Editing a minibinder against a flavin reductase domain protein

The target was a flavin reductase domain FMN-binding protein from Gammaproteobacteria: MFTNGVSVIITGTNDDYKAMSIAWVSQVEKRHLIVSAPKGAIATNLLLKHQLFSVNELGLGQEGIAKQFGGKDCIKNPITSPAKIKLTEHNVPIIVNCCSSTICKVINVVEINEQVLITAGIIDTIDGLQMSPLIFNKAAYFK

The starting design was an 89-residue minibinder: GDKELEKEIDEFLDKFEKDAIKHGLMSEDFIKALTKLLKKMKSPPQMQKFMKKLMASNLTLHEILKYLMYFLVLFANGGNPDSAIKSIQ

Folding the sequences together gives this model.
């Protein structure tokens, strides 16, 4: 069975950011990520406009953050607190205290069906808390 | 030479599509769209070099999907796909 982590992409500024939970992030080389994001989503459009974004890998217990940003199928327990956002030196917001945050710059984009595939260069990686990654299990999702 | 290789590429992508849909790696529509695009680009030397390495590999279905998407994003925009080719061991 195929298993993905849950991440939140964030783009924009501290006062005017857009964020979206995604399940498709993969590192492909030391310095590149592939991201799949829904075509036409507000966060996707803003990401493509700014060309800079963060990928914030969530940990176990952060299901509420995933739901806050559109991960609706991840949540069966009450959400206890919203994500805390801070602006980095790269002027890209990140989630405080997730597993890790990666600052990314868009390199290439291809649309496939209802998704946008994005290859991004890694500018910086900001360590978060050491915790187990939040896993999106497709089999549990499709009972 | 390469008409034979193009046929092998089509067959590999057909088997991949069937297996990927069966195992629910992505939506059926996404997988079909991905393989359709890749089949249209089976003639260029870089695509043939990439596919030869991929077909000879012992990669999992998930890894195959990852490399197919990586190649597509690099090559479809007129970029250099060498990173995708090199990333296959």
């Amino acid at each position: 069975m195929f298993t993905n982590g849950v991440s939140v992409i964030i783009t924009g500024t501290n006062d005017d950011y857009k964020a979206m939970s995604i399940a498709w992030v993969s590192q492909v080389e030391k310095r590149h990520l592939i991201v799949s994001a829904p075509k036409g989503a507000i966060a996707t459009n803003l990401l493509l406009k700014h060309q800079l974004f963060s990928v914030n890998e969530l940990g176990l217990g952060q299901e509420g953050i995933a739901k806050q940003f559109g991960g609706k199928d991840c949540i069966k327990n009450p959400i206890t607190s919203p994500a805390k956002i801070k602006l980095t030196e790269h002027n890209v917001p990140i989630i405080v205290n997730c597993c890790s945050s990666t600052i990314c710059k868009v390199i290439n984009v291809v649309e496939i069906n209802e998704q946008v595939l994005i290859t991004a260069g890694i500018i910086d990686t900001i360590d978060g808390l050491q915790m187990s990654p939040l896993i999106f299990n497709k089999a549990a999702y499709f009972k | 030479g390469d008409k034979e290789l193009e046929k092998e590429i089509d067959e590999f992508l057909d088997k991949f599509e069937k297996d990927a849909i069966k195992h629910g790696l992505m939506s059926e529509d996404f997988i079909k769209a991905l393989t359709k695009l890749l089949k249209k680009m089976k003639s260029p030397p870089q695509m043939q070099k990439f596919m030869k390495k991929l077909m000879a590999s012992n990669l999992t279905l998930h890894e195959i999907l990852k490399y197919l998407m990586y190649f597509l994003v690099l090559f479809a925009n007129g970029g250099n796909p060498d990173s995708a080719i090199k990333s296959i061991q």

The site lay mainly on the target's strands, where hydrophobic Trp24, Val28, Val110, Ile112 and Leu117 sat among polar residues such as Glu29, His32 and Gln115. The binder covered it with helix 4, helix 2 and the loop before helix 2. All structures and binding changes here were computed by modelling each variant, not measured.

Trial 1 combined p.Asp29Lys, p.Ser57Lys and p.Thr60Tyr, and predicted affinity was far lower. Binder Asp29 had only grazed target Asn113, and the other positions had no stable target contact, yet the variant could not be placed reliably. The contacts did not explain this.

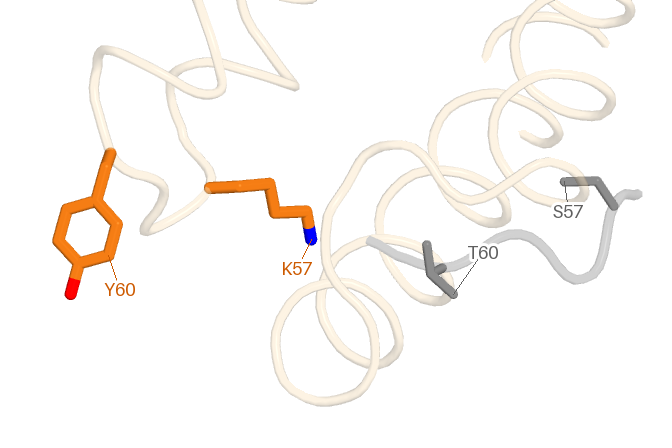
The p.Thr60Tyr and p.Ser57Lys edits overlaid on the earlier pose, with old side chains gray, new ones orange and no target residue (blue in these close-ups) near enough to draw. The close-ups each come from a single predicted structure, whose polar contacts are dashed; the description keeps to bonds found in a majority of the models.

Trial 2 introduced p.Gly24Pro, p.Leu74Tyr and p.Asn77His, and it underperformed badly in silico. Binder Gly24 had made a backbone hydrogen bond to target Lys138, Leu74 had brushed target Asn108 and Thr119, and Asn77 had hydrogen-bonded to the target's Val109 backbone. No dependable pose remained. Proline may have strained the loop, or the new rings may have crowded the strands.

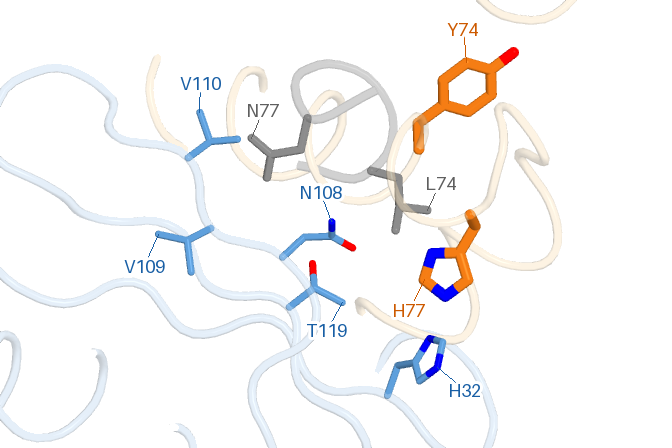
The p.Asn77His and p.Leu74Tyr edits on the earlier pose, near target Asn108, Val109 and Thr119.

Trial 3, with p.Met26Lys, p.Phe30Ser and p.Leu37Phe, had much lower predicted affinity. Binder Met26 had rested on target Trp24, Phe30 had covered target Ile112, Gln115 and Leu117, and Leu37 had skimmed Ile112. The variant found no clear placement, perhaps because lysine and serine removed hydrophobic cover, although no edit was isolated.

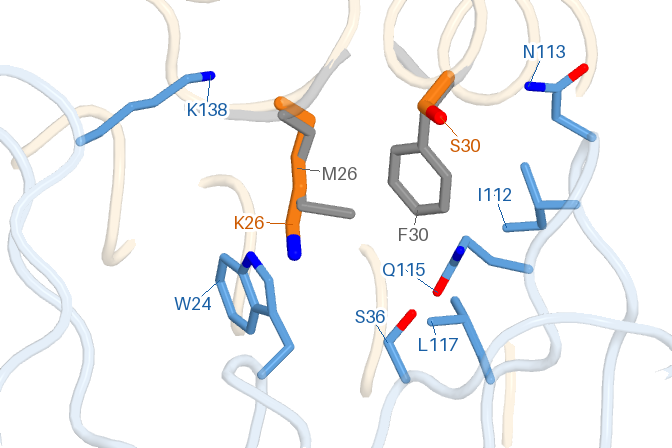
The p.Phe30Ser and p.Met26Lys edits on the earlier pose, near target Trp24, Ile112, Gln115 and Leu117.

Trial 4 brought p.Phe12Tyr, p.Glu63Asp and p.Leu72Val, and it far outperformed the start in silico. Binder positions 12 and 63 lacked lasting target contacts before and after. In helix 4, Leu72 had pressed against target Val110 and Ile112, which the shorter valine only brushed. Binder Lys66 gained a hydrogen bond to the target's Gln27 backbone, while Tyr70 gained one to target Glu29 and left Ile34. The helix may have settled more favorably, but no single edit could be credited. All were carried forward in the best design so far.

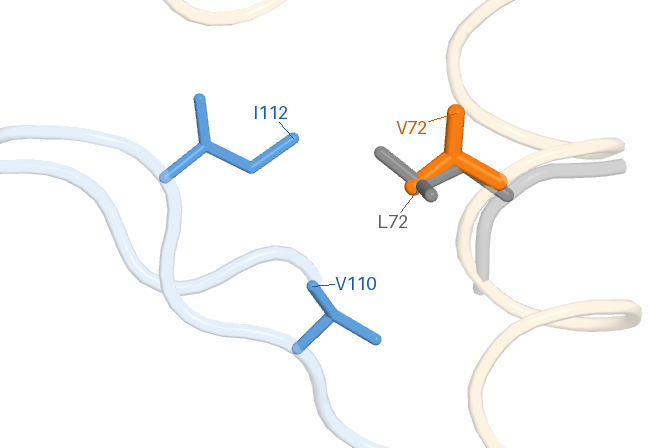
The p.Leu72Val edit beside target Val110 and Ile112.

Trial 5 made p.Met26Gln alone, and predicted affinity fell sharply. The binder's loop methionine had lain against target Trp24 and Gln115, whereas the glutamine variant had no trustworthy pose. The side chains are similar in length, suggesting that a polar amide was a poor substitute for a greasy thioether beside tryptophan.

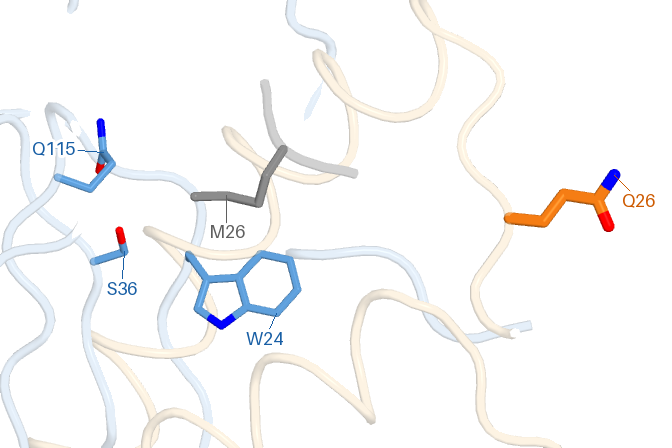
The p.Met26Gln edit on the earlier pose, near target Trp24, Ser36 and Gln115.

In trial 6, p.Met26Glu underperformed by a wide margin in silico. Glutamate still reached target Trp24 but lost Gln115, and binder Leu37 gained contact with target Ile112. Touching the tryptophan was apparently not enough, probably because shielding a charge from water is costly.

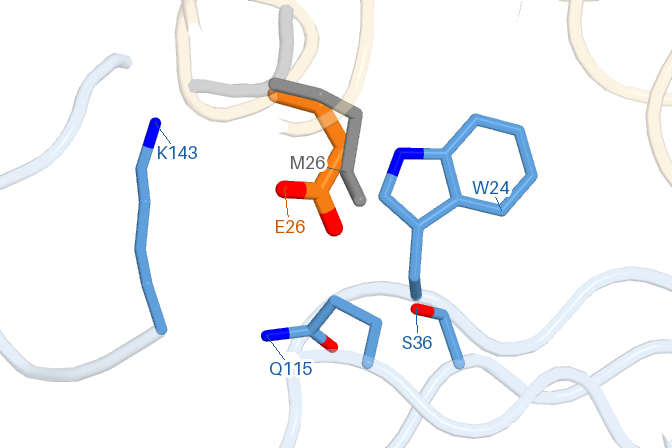
The p.Met26Glu edit near target Trp24, Ser36, Gln115 and Lys143.

Trial 7 joined p.Phe30Leu, p.Met69Val and p.Ala76Glu, and predicted affinity was lower. On the target, Leu30 kept Ile112 and Gln115 but lost Leu117, Val69 kept Trp24 and Leu117 and added Ile34, and Glu76 leaned on Val110, which alanine had scarcely reached. Binder His62 stopped packing against target Trp24, and Val73 left target Thr119. Smaller hydrophobic side chains, or a charge beside valine, could have been responsible.

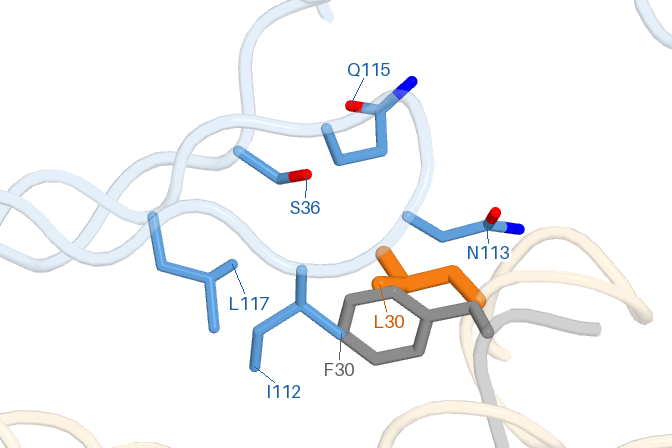
The p.Phe30Leu edit near target Ile112, Gln115 and Leu117.

With p.Met26Arg in trial 8, predicted affinity was far lower. Methionine's contacts with target Trp24 and Gln115 gave way to an uncertain pose. Arginine can stack on tryptophan, but here a positive charge seemed as unsuitable as a negative one.

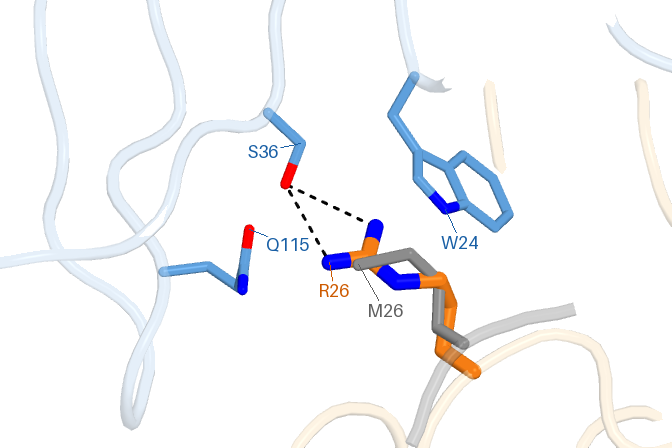
The p.Met26Arg edit near target Trp24, Ser36 and Gln115.

Trial 9 tested p.His62Tyr, which underperformed in silico. Both rings, in binder helix 4, packed against target Phe2 and Trp24, but only histidine hydrogen-bonded to target Asn4. Losing that bond was the likely cost, since tyrosine's hydroxyl sits farther out than histidine's nitrogens.

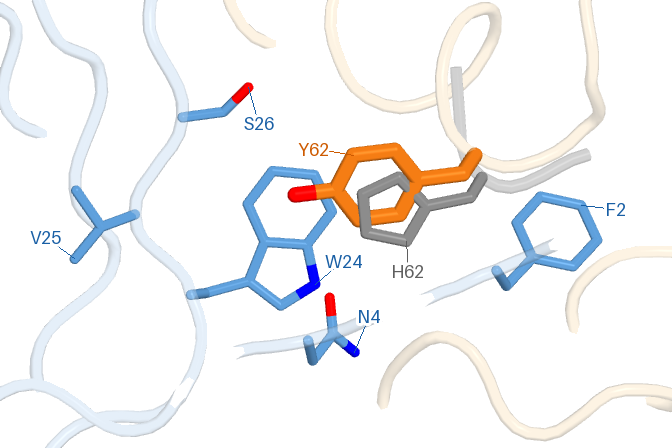
The p.His62Tyr edit near target Phe2, Asn4 and Trp24.

Trial 10 combined p.Phe30Tyr, p.Lys66Pro and p.Val73Tyr, with far lower predicted affinity. Binder Phe30 had covered the patch around target Ile112, Lys66 had lain along target Ser26 and Val28 while bonding to Gln27, and Val73 had nestled among target Asn108, Val110, Leu117 and Thr119. No convincing pose emerged. Proline could have disrupted helix 4, and either tyrosine could have overfilled its space.

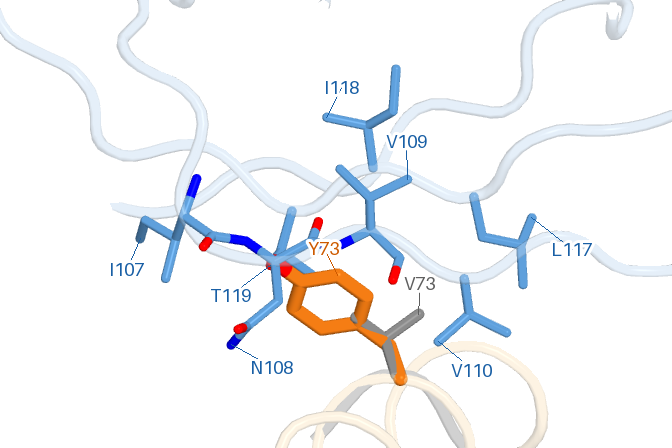
The p.Val73Tyr edit on the earlier pose, near target Asn108, Val110, Leu117 and Thr119.

Trial 11 made p.Phe30Ala, p.Lys66Ile and p.Tyr70Lys, and it heavily underperformed in silico. Binder Tyr70 had spanned target Val28, Glu29 and Thr119, hydrogen-bonding to Glu29. With that ring, the Phe30 ring and the hydrogen-bonding Lys66 all replaced, placement became unreliable, plausibly from their combined loss.

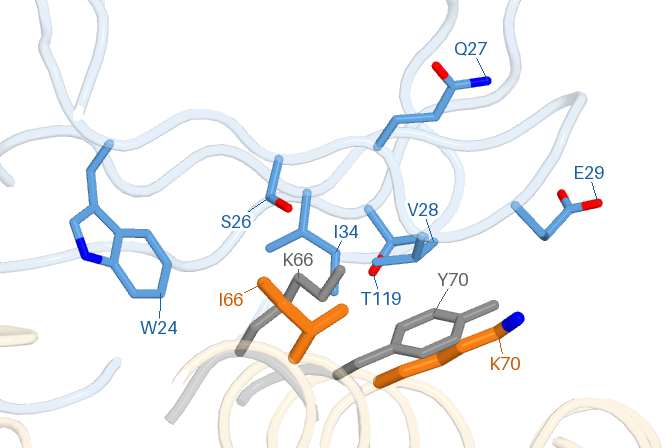
The p.Tyr70Lys and p.Lys66Ile edits near target Ser26, Gln27, Val28 and Glu29.

For p.Asn77Tyr in trial 12, predicted affinity dropped steeply. Binder Asn77 had touched target Asn108 and hydrogen-bonded to the Val109 backbone, while the tyrosine variant lacked a settled pose. A ring may have been too bulky here, which would also fit the histidine in trial 2.

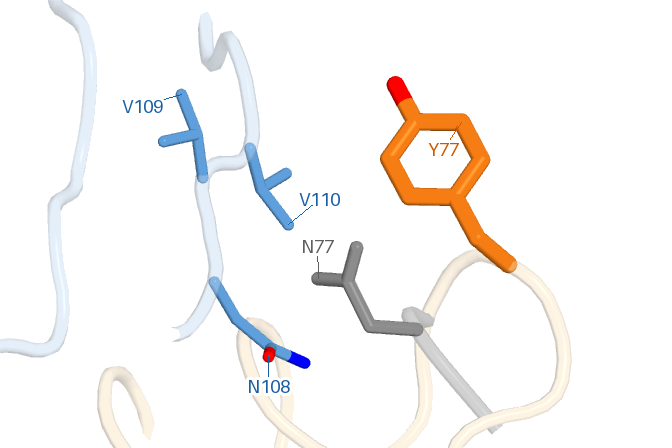
The p.Asn77Tyr edit beside target Asn108, Val109 and Val110.

Trial 13 introduced p.Leu34Ala and greatly underperformed in silico. Either side chain, in binder helix 2, only skimmed target Ile112. Elsewhere, binder Ala33 gained target Asn113 and Tyr70 regained target Ile34, while Tyr70 and Val73 both lost target Thr119. These shifts suggested that leucine had supported the arrangement of the binder's helices.

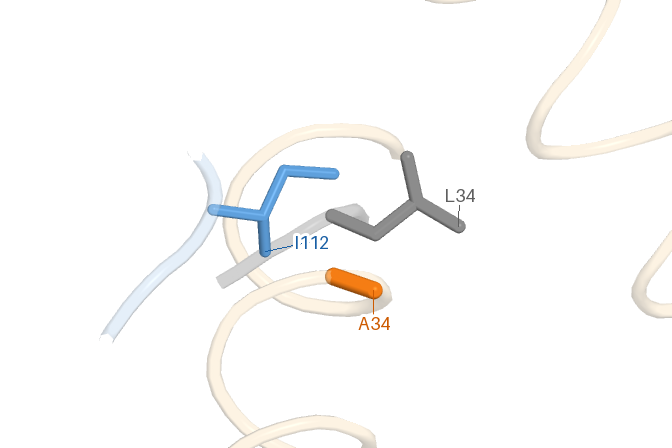
The p.Leu34Ala edit beside target Ile112.

In trial 14, p.Ala84Val gave much higher predicted affinity. Alanine in binder helix 5 had made no persistent target contact, whereas valine packed against target Glu29. Binder Tyr67, Met69 and Tyr70 gained packing with target Val28, Ile34 and His32, respectively, although Asn77 lost its hydrogen bond. The extra bulk probably helped close this edge of the interface. The edit was kept in the best design so far.

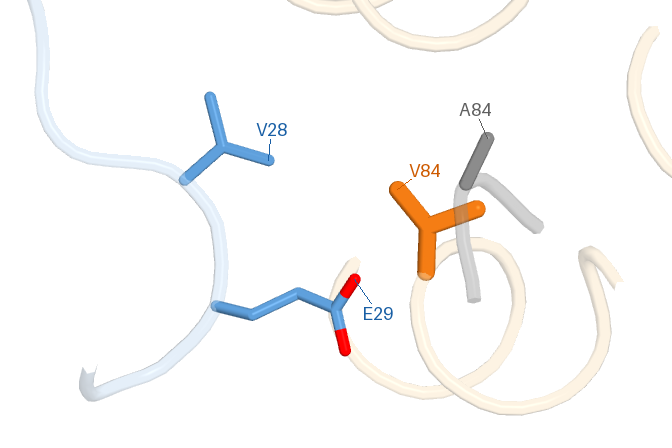
The p.Ala84Val edit near target Val28 and Glu29.

Trial 15 combined p.Asp29His, p.Tyr70Val and p.Val84Ile, and predicted affinity was much lower. Binder Asp29 had grazed target Asn113, Val84 had met target Glu29, and Tyr70 had both packed against and hydrogen-bonded to target Glu29 and His32. The variant had no reliable pose. Valine lacks tyrosine's reach and hydroxyl, making that edit a plausible but unproven cause.

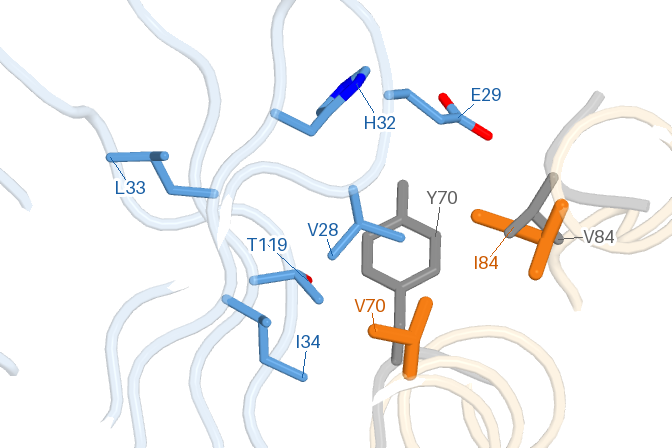
The p.Tyr70Val and p.Val84Ile edits near target Val28, Glu29, His32 and Thr119.

Trial 16 tried p.Met26Gln on the best design so far, which it far underperformed in silico. Methionine had still contacted target Trp24 and Gln115, and glutamine again left the pose unresolved. The added packing elsewhere apparently could not offset a polar residue here.

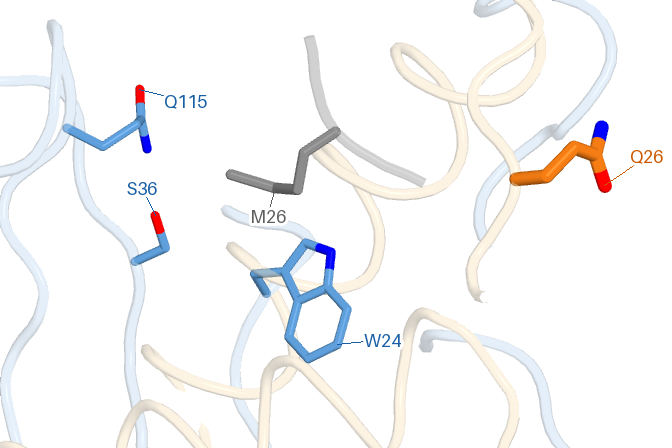
The p.Met26Gln edit overlaid on the preceding pose, near target Trp24, Ser36 and Gln115.

The best design overall came from trial 14, carried p.Phe12Tyr, p.Glu63Asp, p.Leu72Val and p.Ala84Val, and far outperformed the start in silico: GDKELEKEIDEYLDKFEKDAIKHGLMSEDFIKALTKLLKKMKSPPQMQKFMKKLMASNLTLHDILKYLMYFVVLFANGGNPDSVIKSIQ

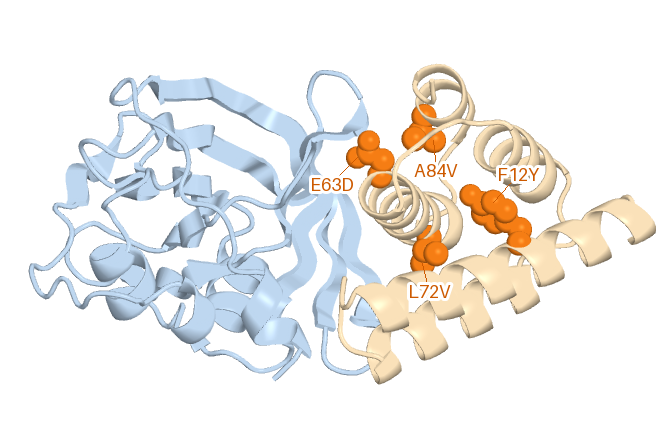
The final complex, with the target pale blue, the binder pale orange and side chains differing from the start as orange spheres.

Against this target, the predictions favored hydrophobic cover bordered by well-placed polar groups. Binder Met26, Leu65 and Met69 covered target Trp24, while Phe30 and Val73 covered the strands around target Ile112, Leu117 and Val110. At the border, binder His62 bonded to target Asn4, Lys66 to the Gln27 backbone, and Tyr70 to Glu29 and His32, with Ser83 and Val84 also engaging Glu29. Single edits supported methionine at binder position 26, leucine at 34, histidine at 62, compact asparagine at 77 and valine at 84. Evidence for aromatic rings at 30 and 70, lysine at 66 and a small hydrophobic residue at 73 came only from contacts and combined edits. The predictions argued most clearly against polar or charged replacements at 26, trimming 34 to alanine, and tyrosine at 62 or 77.